# Shaping a minibinder for an Enterococcus PqqD family protein

The starting design is a 92-residue minibinder modelled against a PqqD family protein from Enterococcus. Its N-terminal loop runs alongside a target strand, pairing backbone to backbone, while its second and third helices lie across the target's sheet.

Target sequence: MKINEQVIYEKMGNEVYLNIEDDSFVLDNEVSIYIFDLLKVEQTPEGIKQLVREKFPSTEEFTDEEKEEYIDEFLFVLQKNHIIH

Starting design: MIRKMDKNAPLRDLTKKQRKKMKKLLKINKKLLKKYKKKDPKKKRNREIVKKLTLFIKIIEFLAHSPDISYKKVDEVLDEIEEKLQKIIALQ

Predicted structure:
Amino acid sequence: MKINEQVIYEKMGNEVYLNIEDDSFVLDNEVSIYIFDLLKVEQTPEGIKQLVREKFPSTEEFTDEEKEEYIDEFLFVLQKNHIIH
Amino acid sequence: MIRKMDKNAPLRDLTKKQRKKMKKLLKINKKLLKKYKKKDPKKKRNREIVKKLTLFIKIIEFLAHSPDISYKKVDEVLDEIEEKLQKIIALQ
Repeated sequence: MKINEQVIYEKMGNEVYLNIEDDSFVLDNEVSIYIFDLLKVEQTPEGIKQLVREKFPSTEEFTDEEKEEYIDEFLFVLQKNHIIH
Repeated sequence: MIRKMDKNAPLRDLTKKQRKKMKKLLKINKKLLKKYKKKDPKKKRNREIVKKLTLFIKIIEFLAHSPDISYKKVDEVLDEIEEKLQKIIALQ
């Protein structure tokens, strides 16, 4: 999976603004922005999960399973909105 | 996670300075957009600049319709757009 070539994006401070067709979105979470950057090249969901674990080590607030669920939900939303393919 | 930019919200309260800056940036942006839309679309740089200019307009519209975004944040994003527009002007 990777970012759809039709996506227009631009970093504005600590946020990423993006547009695909008639829809526009903002990413304001550092984990979401990191995943978006990874998707500039071909990735697997498992590869993304591994790289996120390395970049953002576990805290006492969230288990690895909870983090993986958030990643799966985020990737599903990106795919549903044609941001990735 | 991800927020969709809503086009249907009413225009928020903005300072006089912010409204003036938005009008200024939209005018510059639209002028550049017209210029770059006429350039050779086979060149990646021209296509990327058209995409950026189109997105800046959408961001300004989003800021103008988002009352939950602080005035400080509106200023920061407008300043960033202005800097990016100046970089595009310098390429000419």

All structures and outcomes here are computed predictions about the interface, not measurements. Each variant is made from the running best and compared with it. Residues belong to the binder unless marked as the target's.

## The N-terminal loop and helix 2

Met1 rests on target Glu73 and Phe74, Ile2 on target Phe25, Leu27 and Phe74, and Lys51 on target Ile8. Would p.Met1Tyr + p.Ile2Ser + p.Lys51Met likely compromise the binder's hold?

Result: Yes, the predicted hold weakens. Tyr1 only grazes the target, Ser2 keeps just target Phe25, and Met51 still meets target Ile8. A polar serine may suit this oily patch poorly, though the edits are not separated.

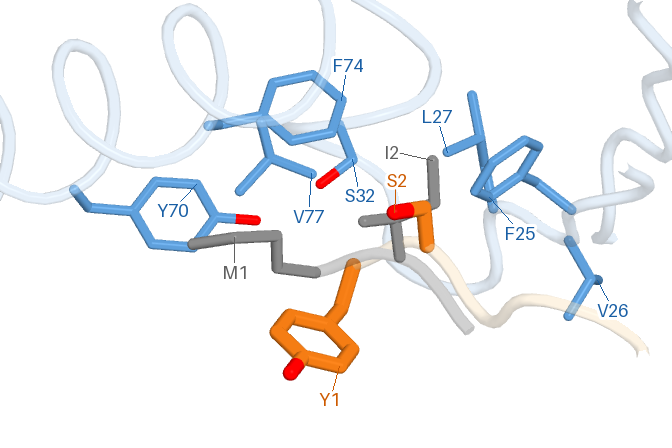
Close-up of p.Met1Tyr + p.Ile2Ser near target Phe25, Leu27 and Phe74, with old side chains gray, new ones orange and target residues blue. The close-ups each come from a single predicted structure, whose polar contacts are dashed; the text follows the consensus of the predictions, so the two can differ.

Arg3 lies against target Val26, Lys4 touches target Phe25 and forms a salt bridge with target Asp23, and Phe56 covers target Glu10 and Met12. True or false: p.Arg3Ala + p.Lys4Thr + p.Phe56Leu would favor binding?

Result: False; it is predicted to disfavor binding. Ala3 keeps the backbone hydrogen bond to target Val26, but the salt bridge goes and packing fades at each site. The smaller side chains probably fall short.

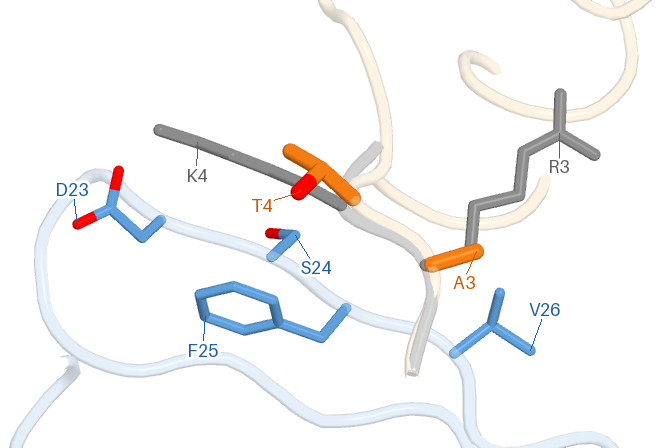
Edits p.Arg3Ala + p.Lys4Thr beside target Asp23 through Val26.

Phe62 leans on target Tyr17. Any binding penalty from p.Phe62Ile?

Result: None predicted, and no bonus either. Ile62 touches target Tyr17 and Ser24, so an aromatic ring seems dispensable here. The starting design remains the running best.

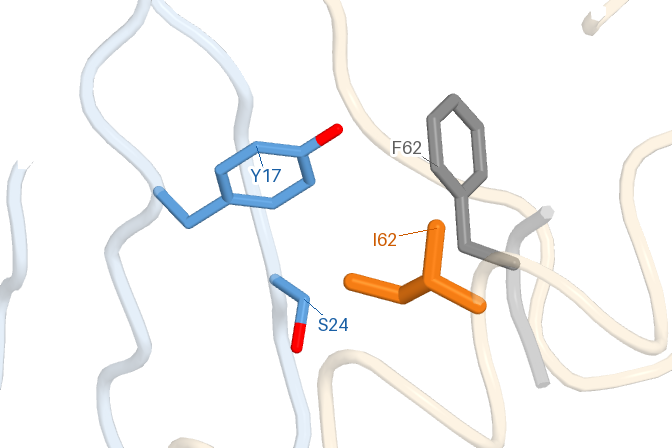
Edit p.Phe62Ile with target Tyr17 and Ser24.

Lys52 sits against target Glu10. With p.Lys52Arg, is binding tightened or loosened?

Result: Tightened, by the look of the prediction, and this becomes the running best. Arg52 forms a salt bridge with target Glu10, probably because its longer side chain and broad charged tip meet the carboxylate more easily. The gain comes despite Lys73 losing its salt bridge to target Glu15.

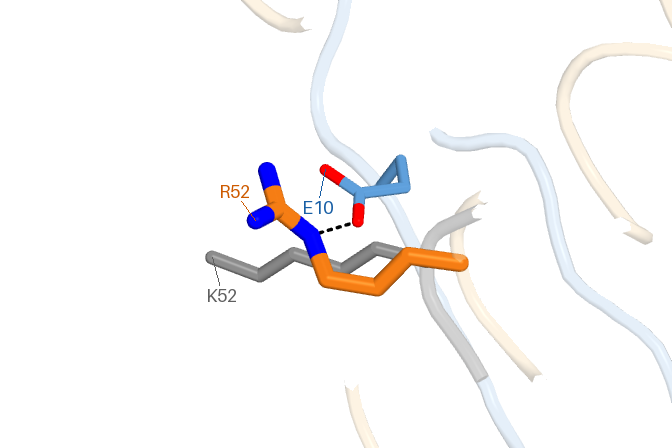
Edit p.Lys52Arg with target Glu10.

Arg3 both touches target Val26 and pairs with its backbone. Would p.Arg3Pro likely compromise the hold?

Result: Yes, the predicted loss is large. Pro3 retains a backbone hydrogen bond to target Val26 but loses the packing. Proline is rigid and has no amide hydrogen to donate, which may make it a poor partner for a strand.

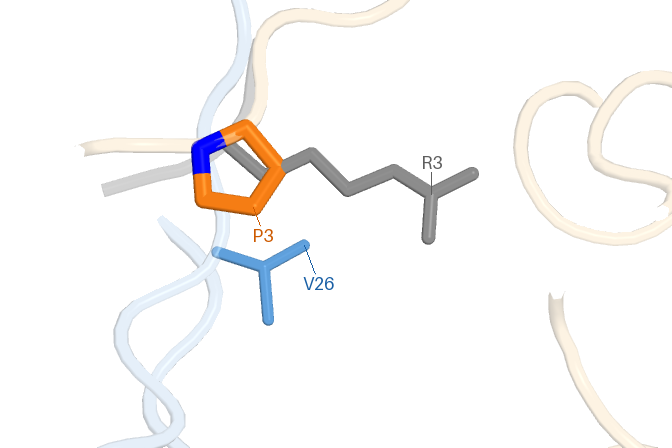
Edit p.Arg3Pro with target Val26.

Ile2 nestles against target Phe25 and Leu27. True or false: p.Ile2Leu would favor binding?

Result: False; predicted binding is essentially unaffected. Leu2 also reaches target Val77, Leu78 and Ile83, and the contacts do not explain why that brings no gain.

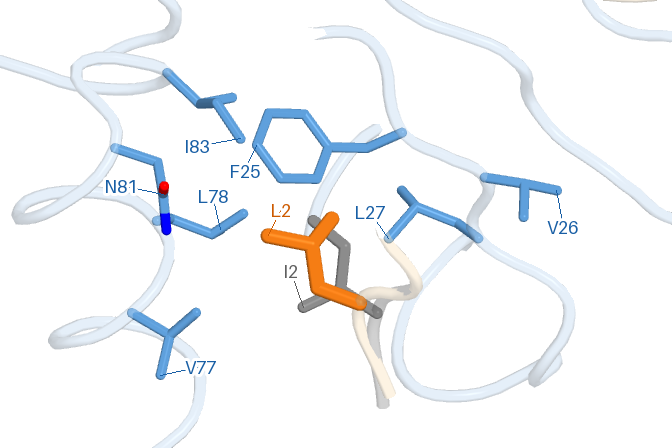
Edit p.Ile2Leu among target Phe25, Leu27, Val77, Leu78 and Ile83.

## The helices across the sheet

Glu48 has no steady partner, Lys51 touches target Ile8, and Glu80 touches target Met12. Any binding penalty from p.Glu48Arg + p.Lys51Gln + p.Glu80Asp?

Result: None; it is a predicted bonus, and all three edits join Arg52 in the running best. Arg48 and Gln51 both lie on target Ile8. Asp80 keeps target Met12 and hydrogen bonds to the backbone of target Gly13, as Glu80 does in the starting design. A positive charge at position 48 may suit this acidic target, but no single edit can claim the credit.

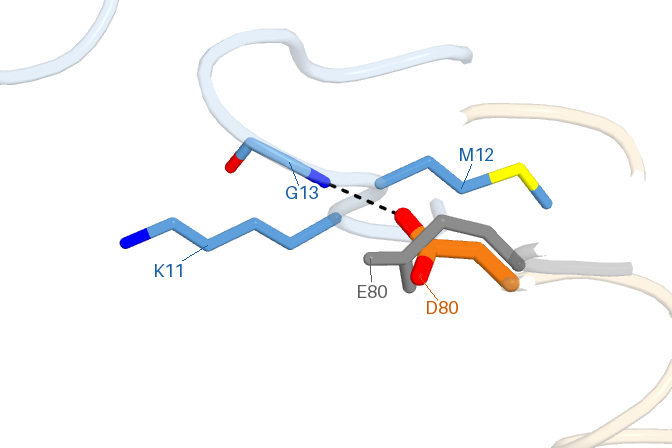
Edit p.Glu80Asp with target Lys11, Met12 and Gly13.

Lys58 only brushes target Asn19 and Ser24. With p.Lys58Asp, is binding tightened or loosened?

Result: Seemingly neither, in the model. Asp58 hydrogen bonds to target Ser24, while Met5 and Leu55 lose some packing. The changes may cancel.

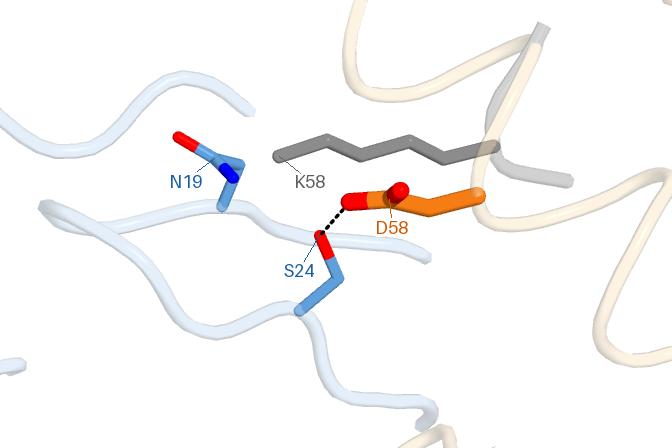
Edit p.Lys58Asp with target Asn19 and Ser24.

## The tip of the loop

Met1 touches target Tyr70, Glu73 and Phe74, and its backbone hydrogen bonds to target Ser32. Ile2 meets target Phe25 and Leu27, and Arg3 meets target Val26. Would p.Met1Ser + p.Ile2Leu + p.Arg3Lys likely compromise the hold?

Result: Unlikely; the predicted hold stays about the same. Ser1 trades its packing for a backbone hydrogen bond to target Tyr70, Leu2 spreads further, and Lys3 keeps the backbone pairing. That pairing and a hydrophobic position 2 may be enough for the tip.

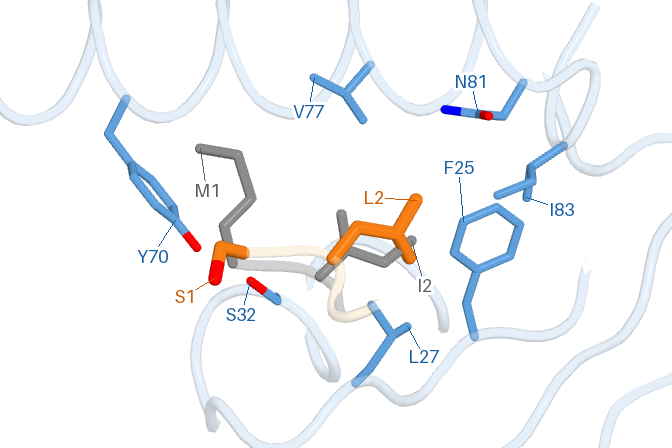
Edits p.Met1Ser + p.Ile2Leu near target Phe25, Leu27, Ser32 and Tyr70.

Met1 again starts against target Tyr70, Glu73 and Phe74. True or false: p.Met1Ser alone would favor binding?

Result: False; computed binding is about the same. Ser1 makes only glancing contact, suggesting that the methionine contributes little despite its many neighbors.

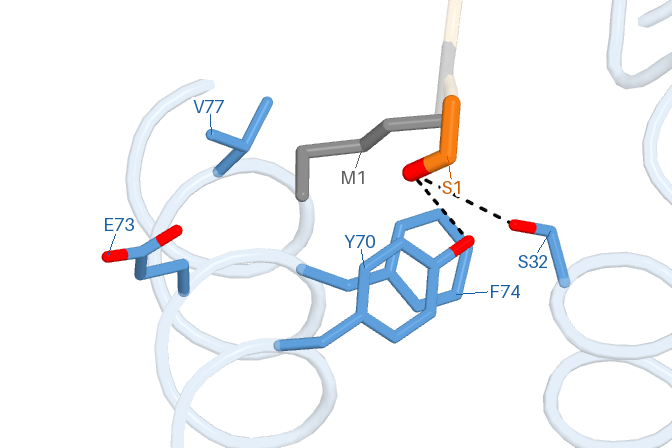
Edit p.Met1Ser with target Ser32, Tyr70, Glu73 and Phe74.

## The sheet face and its edges

Lys4 meets target Asp23 and Phe25. Leu55 sits among target Ile8, Tyr9, Glu10 and Leu18, and Asp80 contacts target Met12 and Gly13. Any binding penalty from p.Lys4Ile + p.Leu55Tyr + p.Asp80Glu?

Result: Yes, a large predicted penalty. Ile4 cannot keep the salt bridge to target Asp23, Tyr55 shifts toward target Tyr17 and Asn19, and Glu80 lacks the bond to target Gly13. Arg3, Arg48 and Ile59 also lose packing. Lost charge pairing and crowding by tyrosine are both plausible causes.

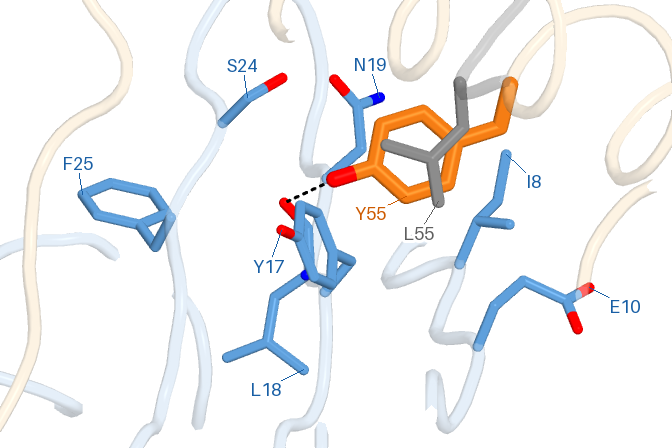
Edit p.Leu55Tyr among target Ile8, Glu10, Tyr17, Leu18 and Asn19.

Ile2 touches target Phe25 and Leu27, Lys58 skims target Asn19 and Ser24, and Ala90 has no lasting contact. With p.Ile2Leu + p.Lys58Asp + p.Ala90Lys, is binding tightened or loosened?

Result: Seemingly neither, as predicted. Leu2 widens its reach, Asp58 bonds to target Ser24, and Lys90 finds no partner. Edits that are neutral separately appear to stay neutral together here.

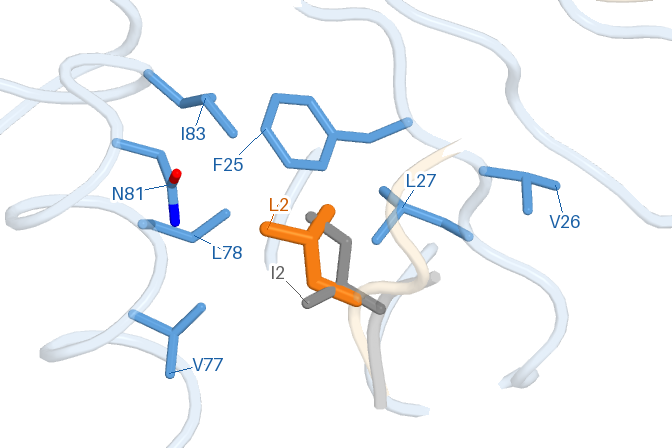
Edit p.Ile2Leu near target Phe25, Leu27 and Ile83.

The running best still has Ile2 on target Phe25 and Leu27. Would p.Ile2Leu alone likely compromise its hold?

Result: Unlikely; the modelled hold hardly moves. Leu2 again adds target Val77, Leu78 and Ile83, so either branched hydrophobic residue seems to serve.

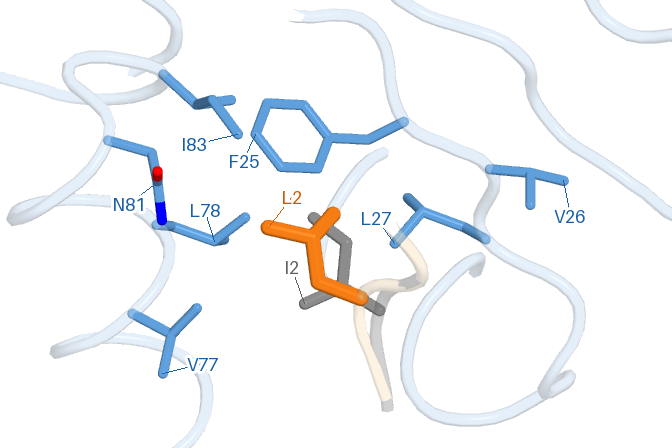
Edit p.Ile2Leu with target Val77, Leu78 and Ile83.

Asp80 touches target Met12 and bonds to the backbone of target Gly13. True or false: p.Asp80Glu would favor binding?

Result: False; binding is expected to be unaffected. Glu80 makes the same contacts. This reversal suggests that the earlier gain owes more to Arg48, Gln51 or both than to Asp80.

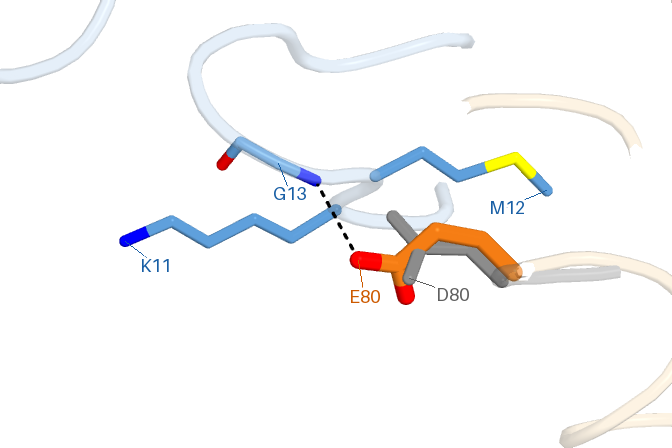
Edit p.Asp80Glu with target Lys11, Met12 and Gly13.

## Around target Glu10 and Tyr17

Met5 lies against target Tyr17, Ser24, Phe25 and Val26. Gln51 and Arg52 touch target Ile8, and Arg52 bridges to target Glu10. Any binding penalty from p.Met5Gln + p.Gln51Lys + p.Arg52Lys?

Result: Yes, a predicted penalty. Gln5 keeps only target Ser24, Lys51 stays on target Ile8, and Lys52 lacks the salt bridge. Undoing the favorable arginine probably contributes, as may the thinner packing at position 5.

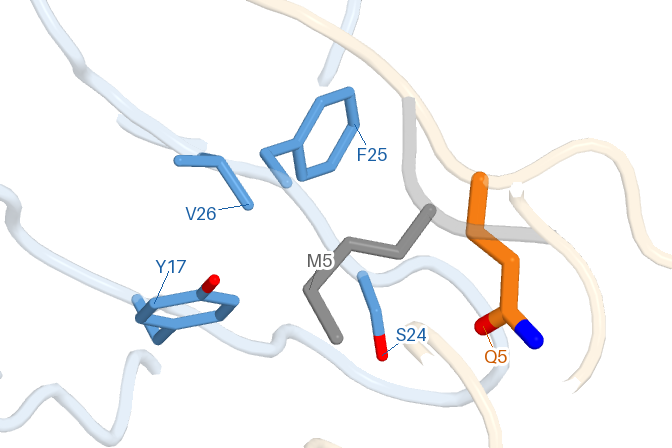
Edit p.Met5Gln with target Tyr17, Ser24, Phe25 and Val26.

Arg3 rests on target Val26, Arg52 on target Ile8 and Glu10, and Phe62 on target Tyr17 and Val26. With p.Arg3Ala + p.Arg52Lys + p.Phe62Ser, is binding tightened or loosened?

Result: Loosened sharply, according to the prediction. Ala3 keeps only its backbone bond, Lys52 loses the salt bridge, and Ser62 scarcely reaches the target. Uncovering target Tyr17 and Val26 may compound the lost charge pair.

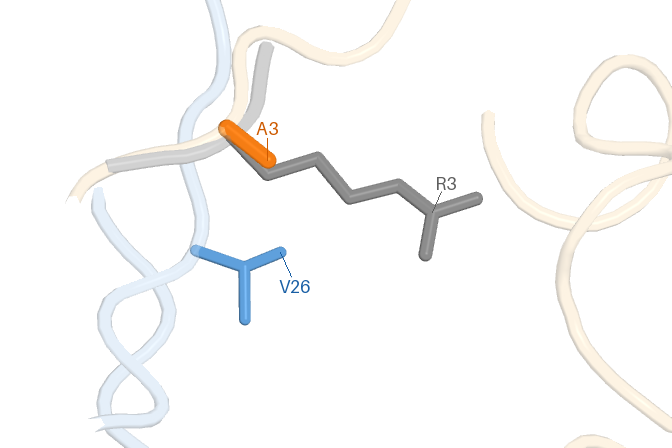
Edit p.Arg3Ala with target Val26.

Ile2 contacts target Phe25 and Leu27, Arg52 target Ile8 and Glu10, and Ile59 target Met12 and Tyr17. Would p.Ile2Asp + p.Arg52His + p.Ile59Trp likely compromise the hold?

Result: Yes, the predicted hold is far weaker. The binder cannot be placed reliably, so no contacts explain the result. A charge in an oily patch, a shorter and mostly neutral residue 52, and a bulky residue 59 are all possible causes.

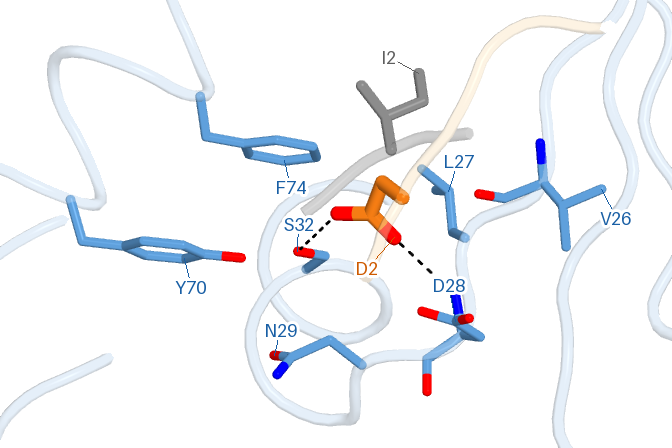
Edit p.Ile2Asp with target Leu27, Asp28, Tyr70 and Phe74.

Lys84 touches target Met12, forms a salt bridge with target Glu10 and bonds to the backbone of target Lys11. True or false: p.Lys84Tyr would favor binding?

Result: False; it is predicted to disfavor binding. Tyr84 keeps the same partners, but a hydrogen bond replaces the salt bridge, and Leu55 loses much of its packing. Target Glu10 appears to prefer a positive partner.

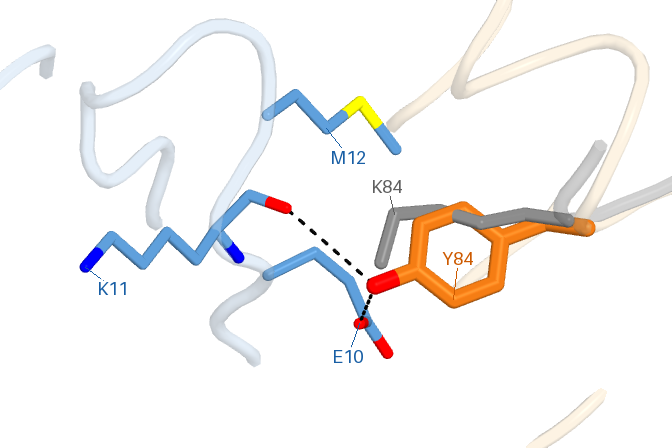
Edit p.Lys84Tyr with target Glu10, Lys11 and Met12.

Met5 fits among target Tyr17, Phe25 and Val26 while pairing with the backbone of target Ser24. Any binding penalty from p.Met5Trp?

Result: Yes, a large computed penalty. Trp5 keeps most of these contacts but loses target Val26, while Arg48 slips off target Ile8 and Leu55 off target Leu18. The rigid ring may fit less well than flexible methionine, though the contacts only partly explain so large a drop.

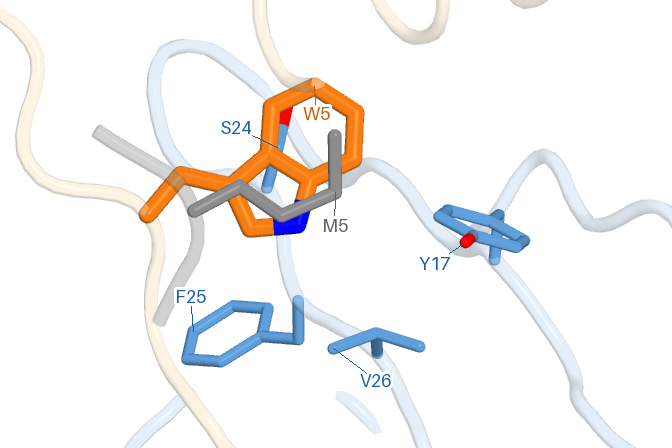
Edit p.Met5Trp with target Tyr17, Ser24, Phe25 and Val26.

## The whole interface

The overall best design carries p.Glu48Arg + p.Lys51Gln + p.Lys52Arg + p.Glu80Asp. Its predicted binding is far better than that of the starting design, and its interface is modelled with confidence.

Final design: MIRKMDKNAPLRDLTKKQRKKMKKLLKINKKLLKKYKKKDPKKKRNRRIVQRLTLFIKIIEFLAHSPDISYKKVDEVLDDIEEKLQKIIALQ

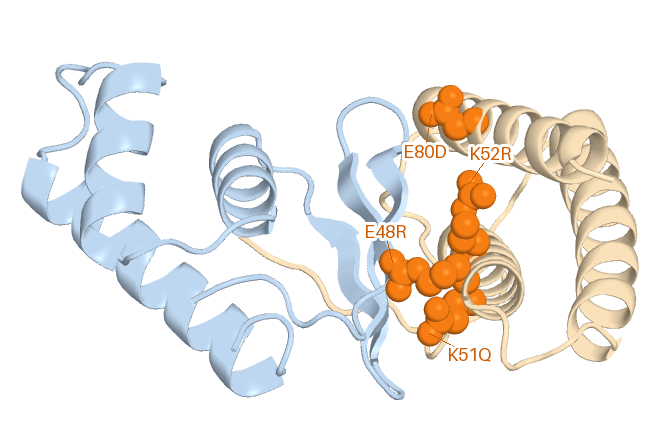
The whole final complex, with the target pale blue, the binder pale orange and side chains that differ from the start as orange spheres.

What does this target want? The predictions favor positive side chains around target Glu10, with arginine at position 52 and lysine at 84 each supported by a single-edit variant. They also favor Arg48 and Gln51 beside target Ile8, though their separate shares are unknown.

Along the loop, they favor backbone pairing at positions 3 and 5, isoleucine or leucine at 2, flexible methionine at 5, and probably lysine at 4 for target Asp23. Over the sheet, they favor keeping hydrophobic Leu55, Phe56, Ile59 and phenylalanine or isoleucine at 62, although that evidence comes mostly from combined edits. Positions 1, 58 and 80 tolerate some change, and extra contacts alone do not promise a gain.

The clearest things to avoid, on these predictions, are proline at 3, tryptophan at 5 and tyrosine at 84. Combined edits also cast suspicion on polar residues at 2, 5 or 62 and on bulky rings at 55 or 59.